Engineer: The target is a GCN5-related N-acetyltransferase from Pseudopedobacter.

Target sequence: MDIQKVNNAAHPFFDEFWQVYNDSFPQEEKRNVLQQTEIFSKPEYSLDIYLEEGALKGFLAYWSFPNFIFIEHLAITKSGQGKGLGNIILSDFINEHDLPIILEIEHPKDETCVRRLRFYERVGFKNNTYRHYQPAFIKGNAPLSLTILSYPNPISEKLYLGFCKLQQEIVMNHEN

Starting nanobody, numbered sequentially: EVQLVESGGGLVQAGGSLRLSCVASGIIFDMEYLAWYRQPPGNERDWVATIGESITYYADSVKGRFTVSRDNAKNTLYLQMNSLEPEDTATYYCWDFDNNIWGQGTLVTVSS

A model of the two together, with the target as the first chain:
């Protein structure tokens, strides 16, 4: 598995990544292309793509802060599915970092959402009981109610509030 | 095969409490995730709560008022409903994710 960082929209695999990105997430949970281009310039943001024999198999988009890591998007392509690749990527990522890892998922309200919850719980992520709203990617849209998961333990209120502040001020702070 | 039967529904005044049960019977294996849903009259079925082995997840509309628990020895899922409001009026269903089966429902009516 070859791992490459995508630092800008001129990267040879950006268009393939962007197709997978748009296919993998609903409109309210993702950026438009102008916003995505904008965040490449933020030093906290990283986009890792996973290649096998020159073909995109998945990607991991995350934000590194002094006290925690926030995984924003993880997706596996159709050609990458059925091989446990998501578990490999996430487990390797966990092993390479010593900070708490925070992520958001849809509430486990249907079969698809429960399957996603099971995936993260089996990797070792823990639930948090905060009443959490993700700020909207598009100015003027309503915040999105989501479940907070964290690794290896539930996060303290202090860390949660710090995450919310950084999410608002850096992660969701777009000119576009 | 697994069957789910809800019970404990009824008529209750606003502000009251009610406890629902969902009993699983038949050949039972791996019930890792269980959930409660409700269907208000004339509306679509809404998610209420999901419970894994020890951790629970709640819809915002019921958080703080409803509590889900399970007794694995009795193969029973519970929903404790407190501070009931007329908007909680619905048929309540349990769902077993692992076996992909639904109960037949129990009606809860909250009068003002």
């Amino acid at each position: 598995m070859d791992i490459q960082k995508v630092n800008n929209a001129a990267h040879p695999f950006f268009d393939e990544f962007w197709q997978v990105y748009n296919d993998s997430f609903p409109q309210e949970e993702k950026r438009n292309v102008l916003q995505q281009t904008e965040i490449f310039s933020k030093p906290e943001y990283s986009l890792d793509i996973y290649l096998e024999e020159g073909a995109l198999k998945g990607f991991l988009a995350y934000w590194s802060f002094p006290n925690f890591i926030f995984i924003e998007h993880l997706a596996i392509t159709k050609s990458g599915q059925g091989k446990g690749l998501g578990n490999i990527i996430l487990s390797d990522f966990i092993n390479e970092h010593d900070l708490p890892i925070i992520l958001e998922i849809e509430h486990p309200k249907d079969e698809t959402c429960v399957r996603r919850l099971r995936f993260y719980e089996r990797v070792g992520f823990k639930n948090n009981t905060y009443r959490h709203y993700q700020p909207a990617f598009i100015k003027g849209n309503a915040p999105l109610s989501l479940t907070i998961l964290s690794y290896p333990n539930p996060i303290s209120e202090k860390l949660y509030l710090g995450f919310c502040k950084l999410q608002q001020e850096i992660v969701m702070n777009h000119e576009n | 095969e697994v069957q789910l039967v809800e019970s404990g529904g009824g008529l209750v005044q606003a502000g009251g409490s009610l406890r629902l049960s969902c009993v699983a019977s038949g050949i039972i294996f791996d019930m890792e995730y269980l959930a409660w849903y409700r269907q208000p009259p004339g509306n679509e079925r809404d998610w209420v709560a999901t419970i894994g082995e020890s951790i629970t997840y709640y819809a915002d509309s019921v958080k703080g008022r409803f509590t889900v628990s399970r007794d694995n020895a009795k193969n029973t899922l519970y929903l404790q409903m407190n501070s009931l409001e007329p908007e909680d009026t619905a048929t309540y269903y349990c769902w077993d994710f692992d076996n992909n089966i639904w109960g037949q429902g129990t009606l809860v009516t909250v009068s003002s």

Analyst: Every structure and binding outcome here is computed, not measured.

Engineer: The first step makes Y33V in the binder's CDR1 and Y57R in CDR2. What do those tyrosines touch?

Analyst: Y33 lies against target V114, L117, R118 and E121, and Y57 against target P108, L117, N127 and T147. Both hydrogen-bond to E121. With the mutations, predicted affinity falls sharply, and no reliable pose emerges. Valine is probably too short, and arginine a poor substitute for a flat ring, though either could be responsible.

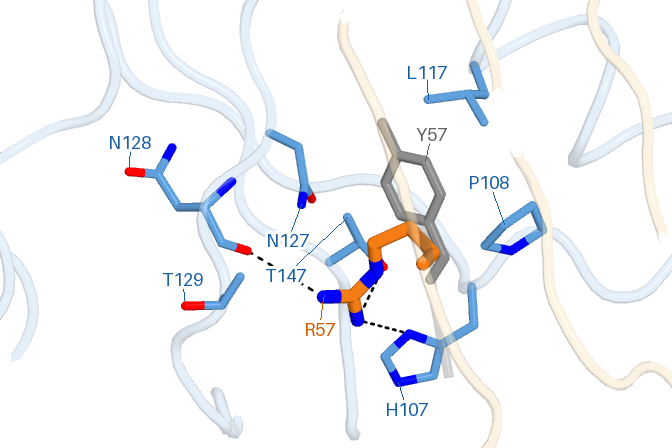
Y57R near target P108, L117 and N127, with the old side chain gray, the new one orange and target residues blue. Dashes in these pictures mark polar contacts in a single prediction; the text counts only contacts that most of the models share.

Engineer: What about Y33H, T50N, I55L and D98F together?

Analyst: In CDR2, T50 touches target P108 and hydrogen-bonds to its backbone, while I55 meets target N127. In CDR3, D98 forms a salt bridge with target R118. Predicted affinity falls a long way, leaving the pose uncertain. Phenylalanine cannot keep that salt bridge, but it is only one suspect.

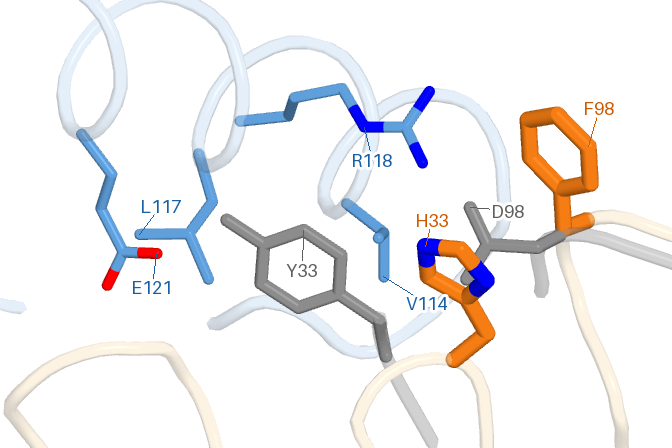
Y33H and D98F, overlaid on the earlier pose, near target V114, R118 and E121.

Engineer: And T50D with Y57Q?

Analyst: Both original residues touch target P108. The result is a steep fall in predicted affinity, without a dependable pose. Polar replacements plausibly cover the proline's nonpolar ring less well.

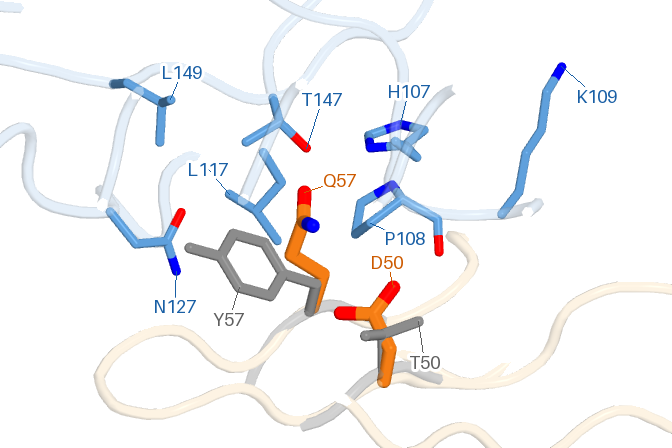
Y57Q and T50D, overlaid on the earlier pose, near target P108, L117 and N127.

Engineer: How does Y33V fare alongside T50S?

Analyst: This changes the ring on the target helix around L117 and the threonine at target P108. Predicted affinity falls heavily, and the binder finds no clear placement. Serine keeps a hydroxyl, so I suspect the lost tyrosine or threonine's missing methyl group.

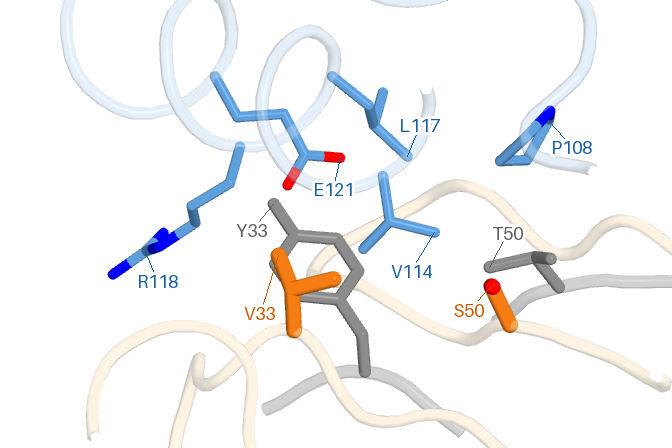
Y33V and T50S near target P108, V114, L117 and E121.

Engineer: Next come Y33W and Y57L.

Analyst: The tyrosines share target L117 and E121. Predicted affinity falls far below the starting design's, with no trustworthy pose. Both replacements are hydrophobic but lack the hydroxyl, suggesting that shape or hydrogen bonding matters too.

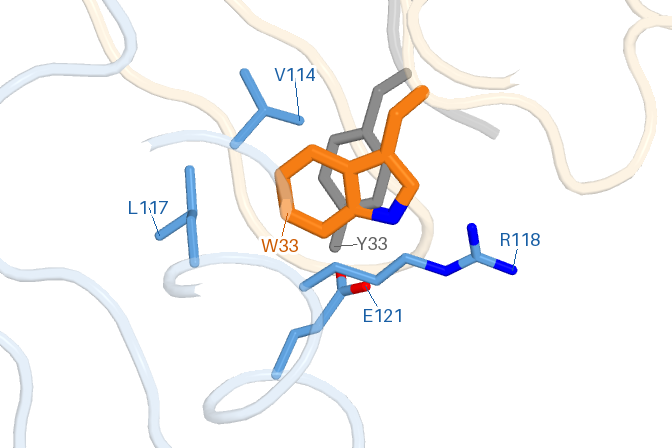
Y33W near target V114, L117, R118 and E121.

Engineer: What happens with E32Q and Y57N?

Analyst: E32, in CDR1, forms salt bridges with target R118 and R122, while Y57 spans target P108 to E121. Predicted affinity falls, and the pose is unresolved. Losing the charge or the ring could explain it. The starting design remains the template.

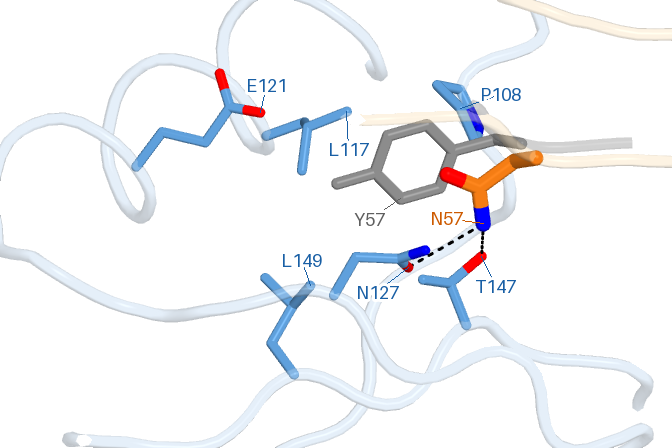
Y57N near target P108, L117, E121 and N127.

Engineer: Then G52S and I55W, both in CDR2?

Analyst: G52 has no consistent target contact, and I55 rests on target N127. Predicted affinity rises substantially, making this the new template. S52 hydrogen-bonds to target E121, and W55 covers target K126 as well as N127. An extra hydroxyl suits a carboxylate, and the indole offers more surface, so either may contribute.

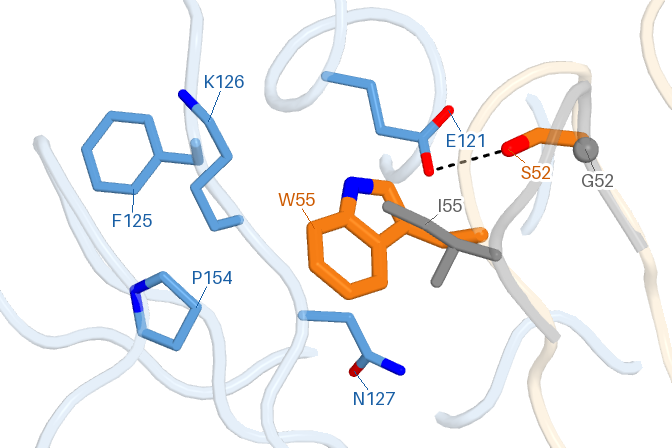
I55W and G52S near target E121, K126 and N127.

Engineer: The next step combines F29I and M31G in CDR1 with E53P and S54T in CDR2.

Analyst: None of those residues touches the target consistently. Predicted affinity rises, and all the mutations join the template. I29 and G31 make no lasting contact, while P53 and T54 just brush target E121. W55 gains target P154, and E32 loses its bridge to target R122. Removing a negative charge near E121 may help, as may stiffening the loop with proline, but neither is isolated.

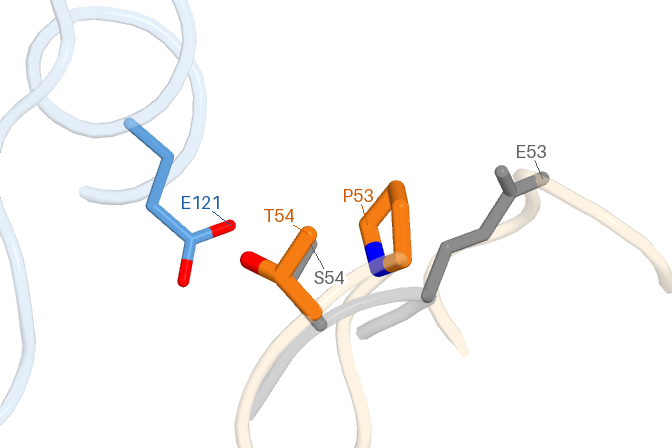
E53P and S54T near target E121.

Engineer: What about W55P with Y57K?

Analyst: W55 now lies against target K126, N127 and P154, and Y57 against the patch around target L117. There is a large fall in predicted affinity, and no settled pose. Proline may distort CDR2, and a flexible lysine is unlikely to fill the tyrosine's place.

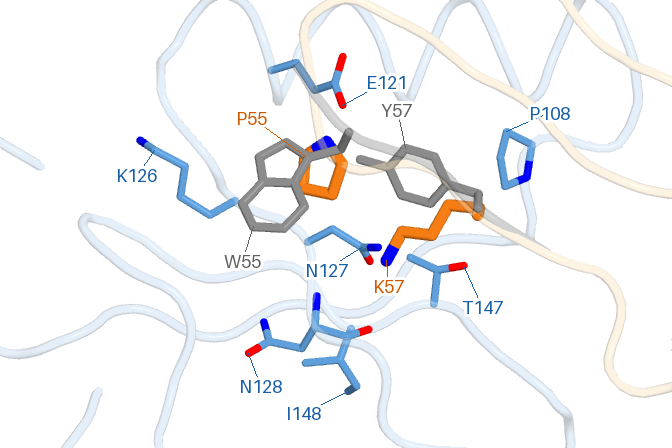
Y57K and W55P, overlaid on the earlier pose, near target P108, E121, K126 and N127.

Engineer: And Y57D with D98G?

Analyst: Y57 hydrogen-bonds to target E121, and D98 pairs with target R118. Predicted affinity falls steeply, with the binder's position left in doubt. Aspartate at 57 could repel E121, while glycine offers R118 no countercharge.

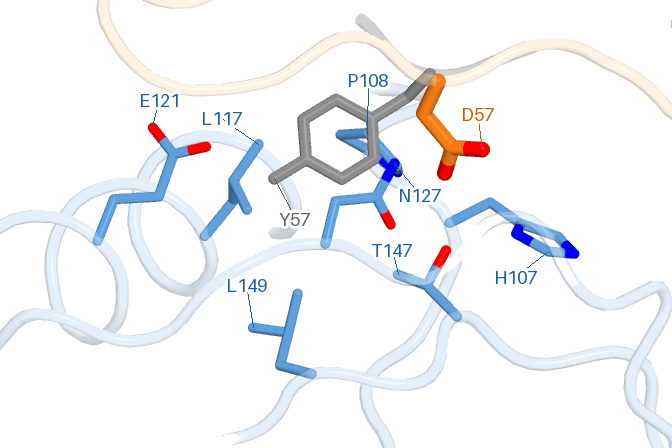
Y57D, overlaid on the earlier pose, near target P108, L117 and E121.

Engineer: How about T56D in CDR2 and N100D in CDR3?

Analyst: T56 hydrogen-bonds through its backbone to target N127, and N100 grazes target E111. Predicted affinity stays about level, so the template is kept. D56 retains the bond, as a backbone interaction allows. D100 puts a negative charge near E111, apparently at little net cost.

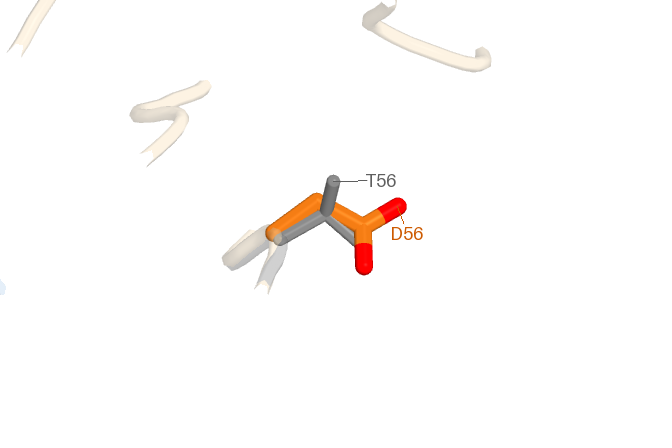
T56D, with no target residue close enough to be drawn.

Engineer: Now T50M, T54L and T56L, plus F97L in CDR3.

Analyst: The threonines meet target P108, E121 and N127 respectively, T54 only lightly. F97 lies along target E111, V114, R115 and R118. Predicted affinity falls markedly. M50 reaches target V114 and L117 but gives up the hydrogen bond to P108, and L54 loses touch. L56 and L97 keep their predecessors' partners, and N100 gains a hydrogen bond to E111. However, binder Y33 loses L117, and framework W47 loses its bond to P108's backbone. Methionine may be crowding its neighbors, though the other mutations could contribute.

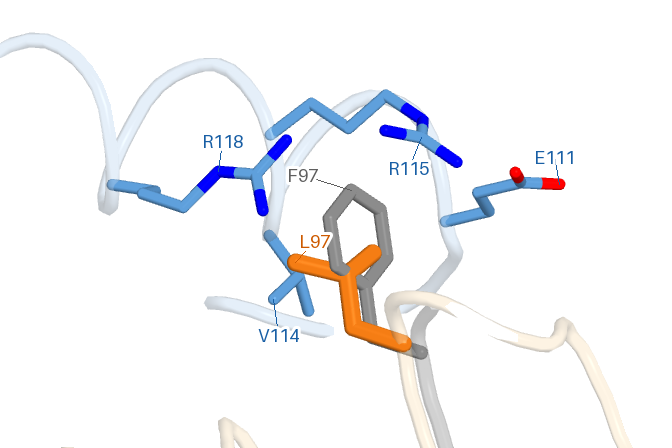
F97L near target E111, V114, R115 and R118.

Engineer: What does Y57N do with F97I?

Analyst: These rings cover the target around L117 and along E111 to R118. Predicted affinity falls far below the template's. N57 keeps target P108 and hydrogen-bonds to N127 and T147, but loses L117 and E121. I97 reaches only target E111 and V114. Binder S52 also loses its bond to E121, and W55 trades target K126 and P154 for L117. The new hydrogen bonds seem poor compensation for the lost aromatic coverage.

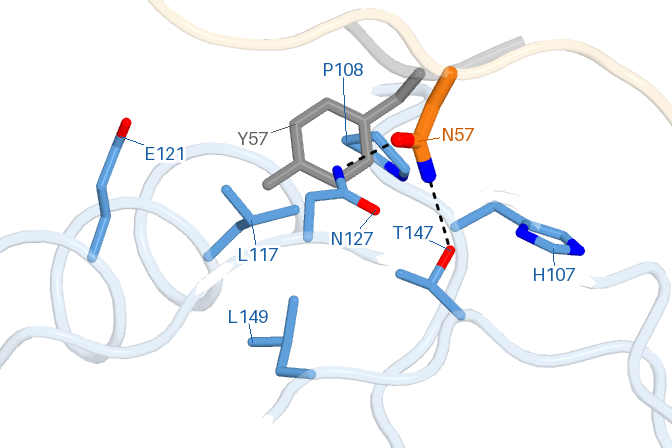
Y57N near target P108, L117, N127 and T147.

Engineer: Next, Y57V and D98Y.

Analyst: Y57 supplies packing and a bond to target E121, and D98 the charge opposite target R118. A deep fall in predicted affinity follows, with no credible pose. Valine cannot reach as far as tyrosine, and a ring at 98 presumably does not replace the salt bridge.

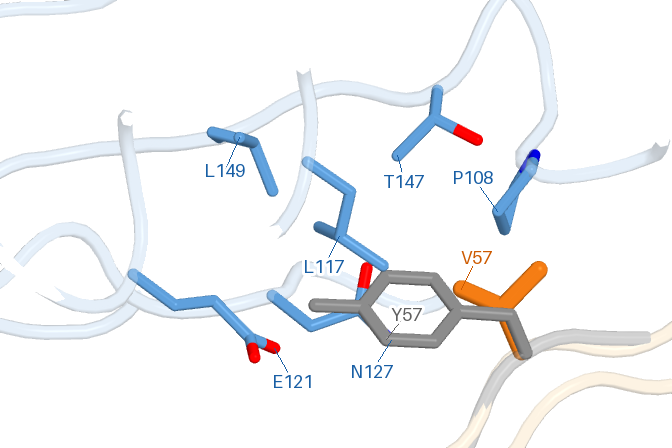
Y57V, overlaid on the earlier pose, near target P108, L117 and E121.

Engineer: And Y33E with T56N?

Analyst: Y33 sits on target V114, L117, R118 and E121, while T56 uses its backbone to hold target N127. Predicted affinity falls drastically, and the pose becomes indeterminate. Position 56 seemed to tolerate aspartate, so I suspect E33, which puts an acid beside nonpolar residues and E121.

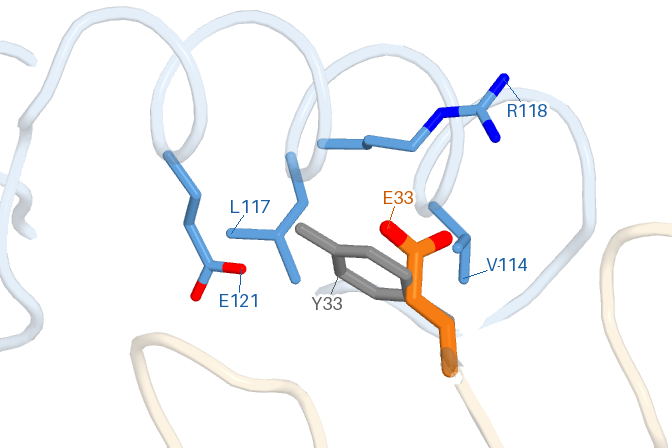
Y33E, overlaid on the earlier pose, near target V114, L117 and E121.

Engineer: What about S52N and W55Y?

Analyst: S52 hydrogen-bonds to target E121, and W55 touches target K126, N127 and P154. Here predicted affinity falls. N52 keeps the bond, but Y55 retains only N127, and binder T56 loses its backbone bond to that residue. The loop may sit less well, through either mutation.

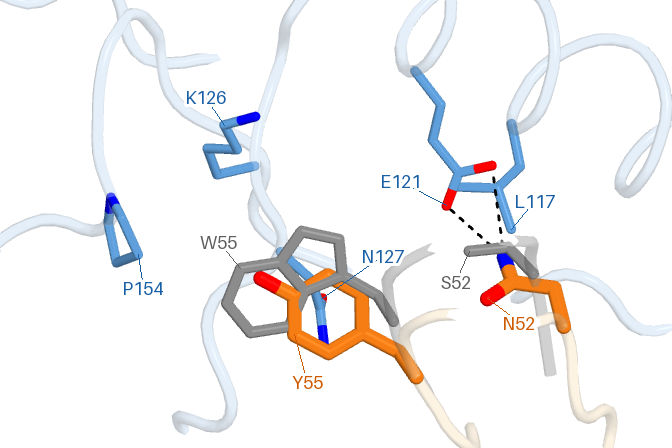
W55Y and S52N near target E121, K126, N127 and P154.

Engineer: Then E32D and W55G?

Analyst: By now E32 has no persistent target contact, while W55 still covers target K126, N127 and P154. Predicted affinity rises, and this becomes the template. D32 makes no regular contact, G55 only skims target E121, and binder W95 loses target V114. But T54 gains a hydrogen bond to E121. Glycine may let the loop turn toward that glutamate, although E32D's share is unknown. The tryptophan's coverage appears dispensable.

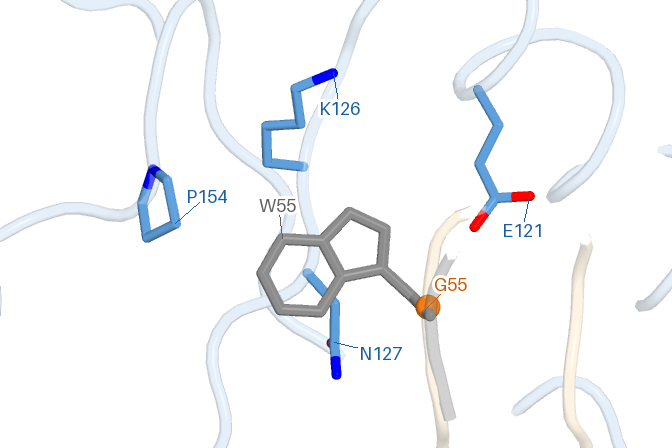
W55G near target E121, K126, N127 and P154.

Engineer: How do Y33H and S52L fare?

Analyst: Both original residues hydrogen-bond to target E121, and Y33 also lies on the surrounding helix. Predicted affinity falls severely, without a convincing pose, so the template stands. Leucine's side chain cannot hydrogen-bond, and histidine probably lacks tyrosine's reach.

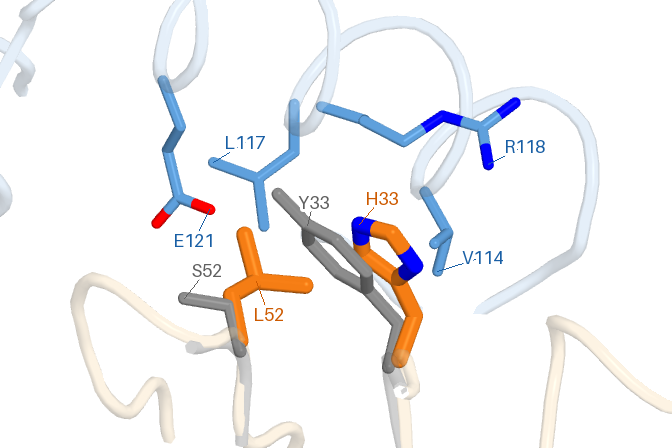
Y33H and S52L, overlaid on the earlier pose, near target L117, R118 and E121.

Engineer: Which design comes out best overall?

Analyst: The template carrying F29I, M31G, E32D, G52S, E53P, S54T and I55G relative to the start. Its predicted affinity is far higher, and its interface is modelled with confidence.

Final sequence: EVQLVESGGGLVQAGGSLRLSCVASGIIIDGDYLAWYRQPPGNERDWVATISPTGTYYADSVKGRFTVSRDNAKNTLYLQMNSLEPEDTATYYCWDFDNNIWGQGTLVTVSS

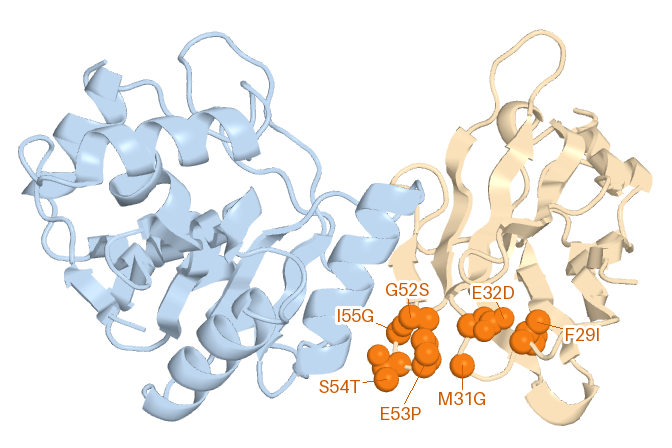
The whole final complex, with the target pale blue, the binder pale orange and side chains that differ from the start as orange spheres.

Engineer: So what does this target want from a binder?

Analyst: The predictions favor tyrosines at binder positions 33 and 57, covering the nonpolar surface around target P108, V114 and L117 while hydrogen-bonding to E121. Every variant replacing either loses predicted affinity, though always with other mutations present. Small hydroxyl side chains at 52 and 54 add bonds to E121, and glycine at 55 may help position them.

The favored design also keeps T50 and framework W47 bonded to the backbone of target P108, and framework Y37 to that of K109. Framework D60 engages target R131, Y133 and S145, and T56's backbone holds N127. In CDR3, W95 meets target E111, F97 lies along the helix, and D98 supplies a negative charge for R118.

The predictions argue against replacing the tyrosines, T50 or D98, against acids beside target E121, and against gaining new contacts at the expense of the hydrogen bonds around P108 and E121.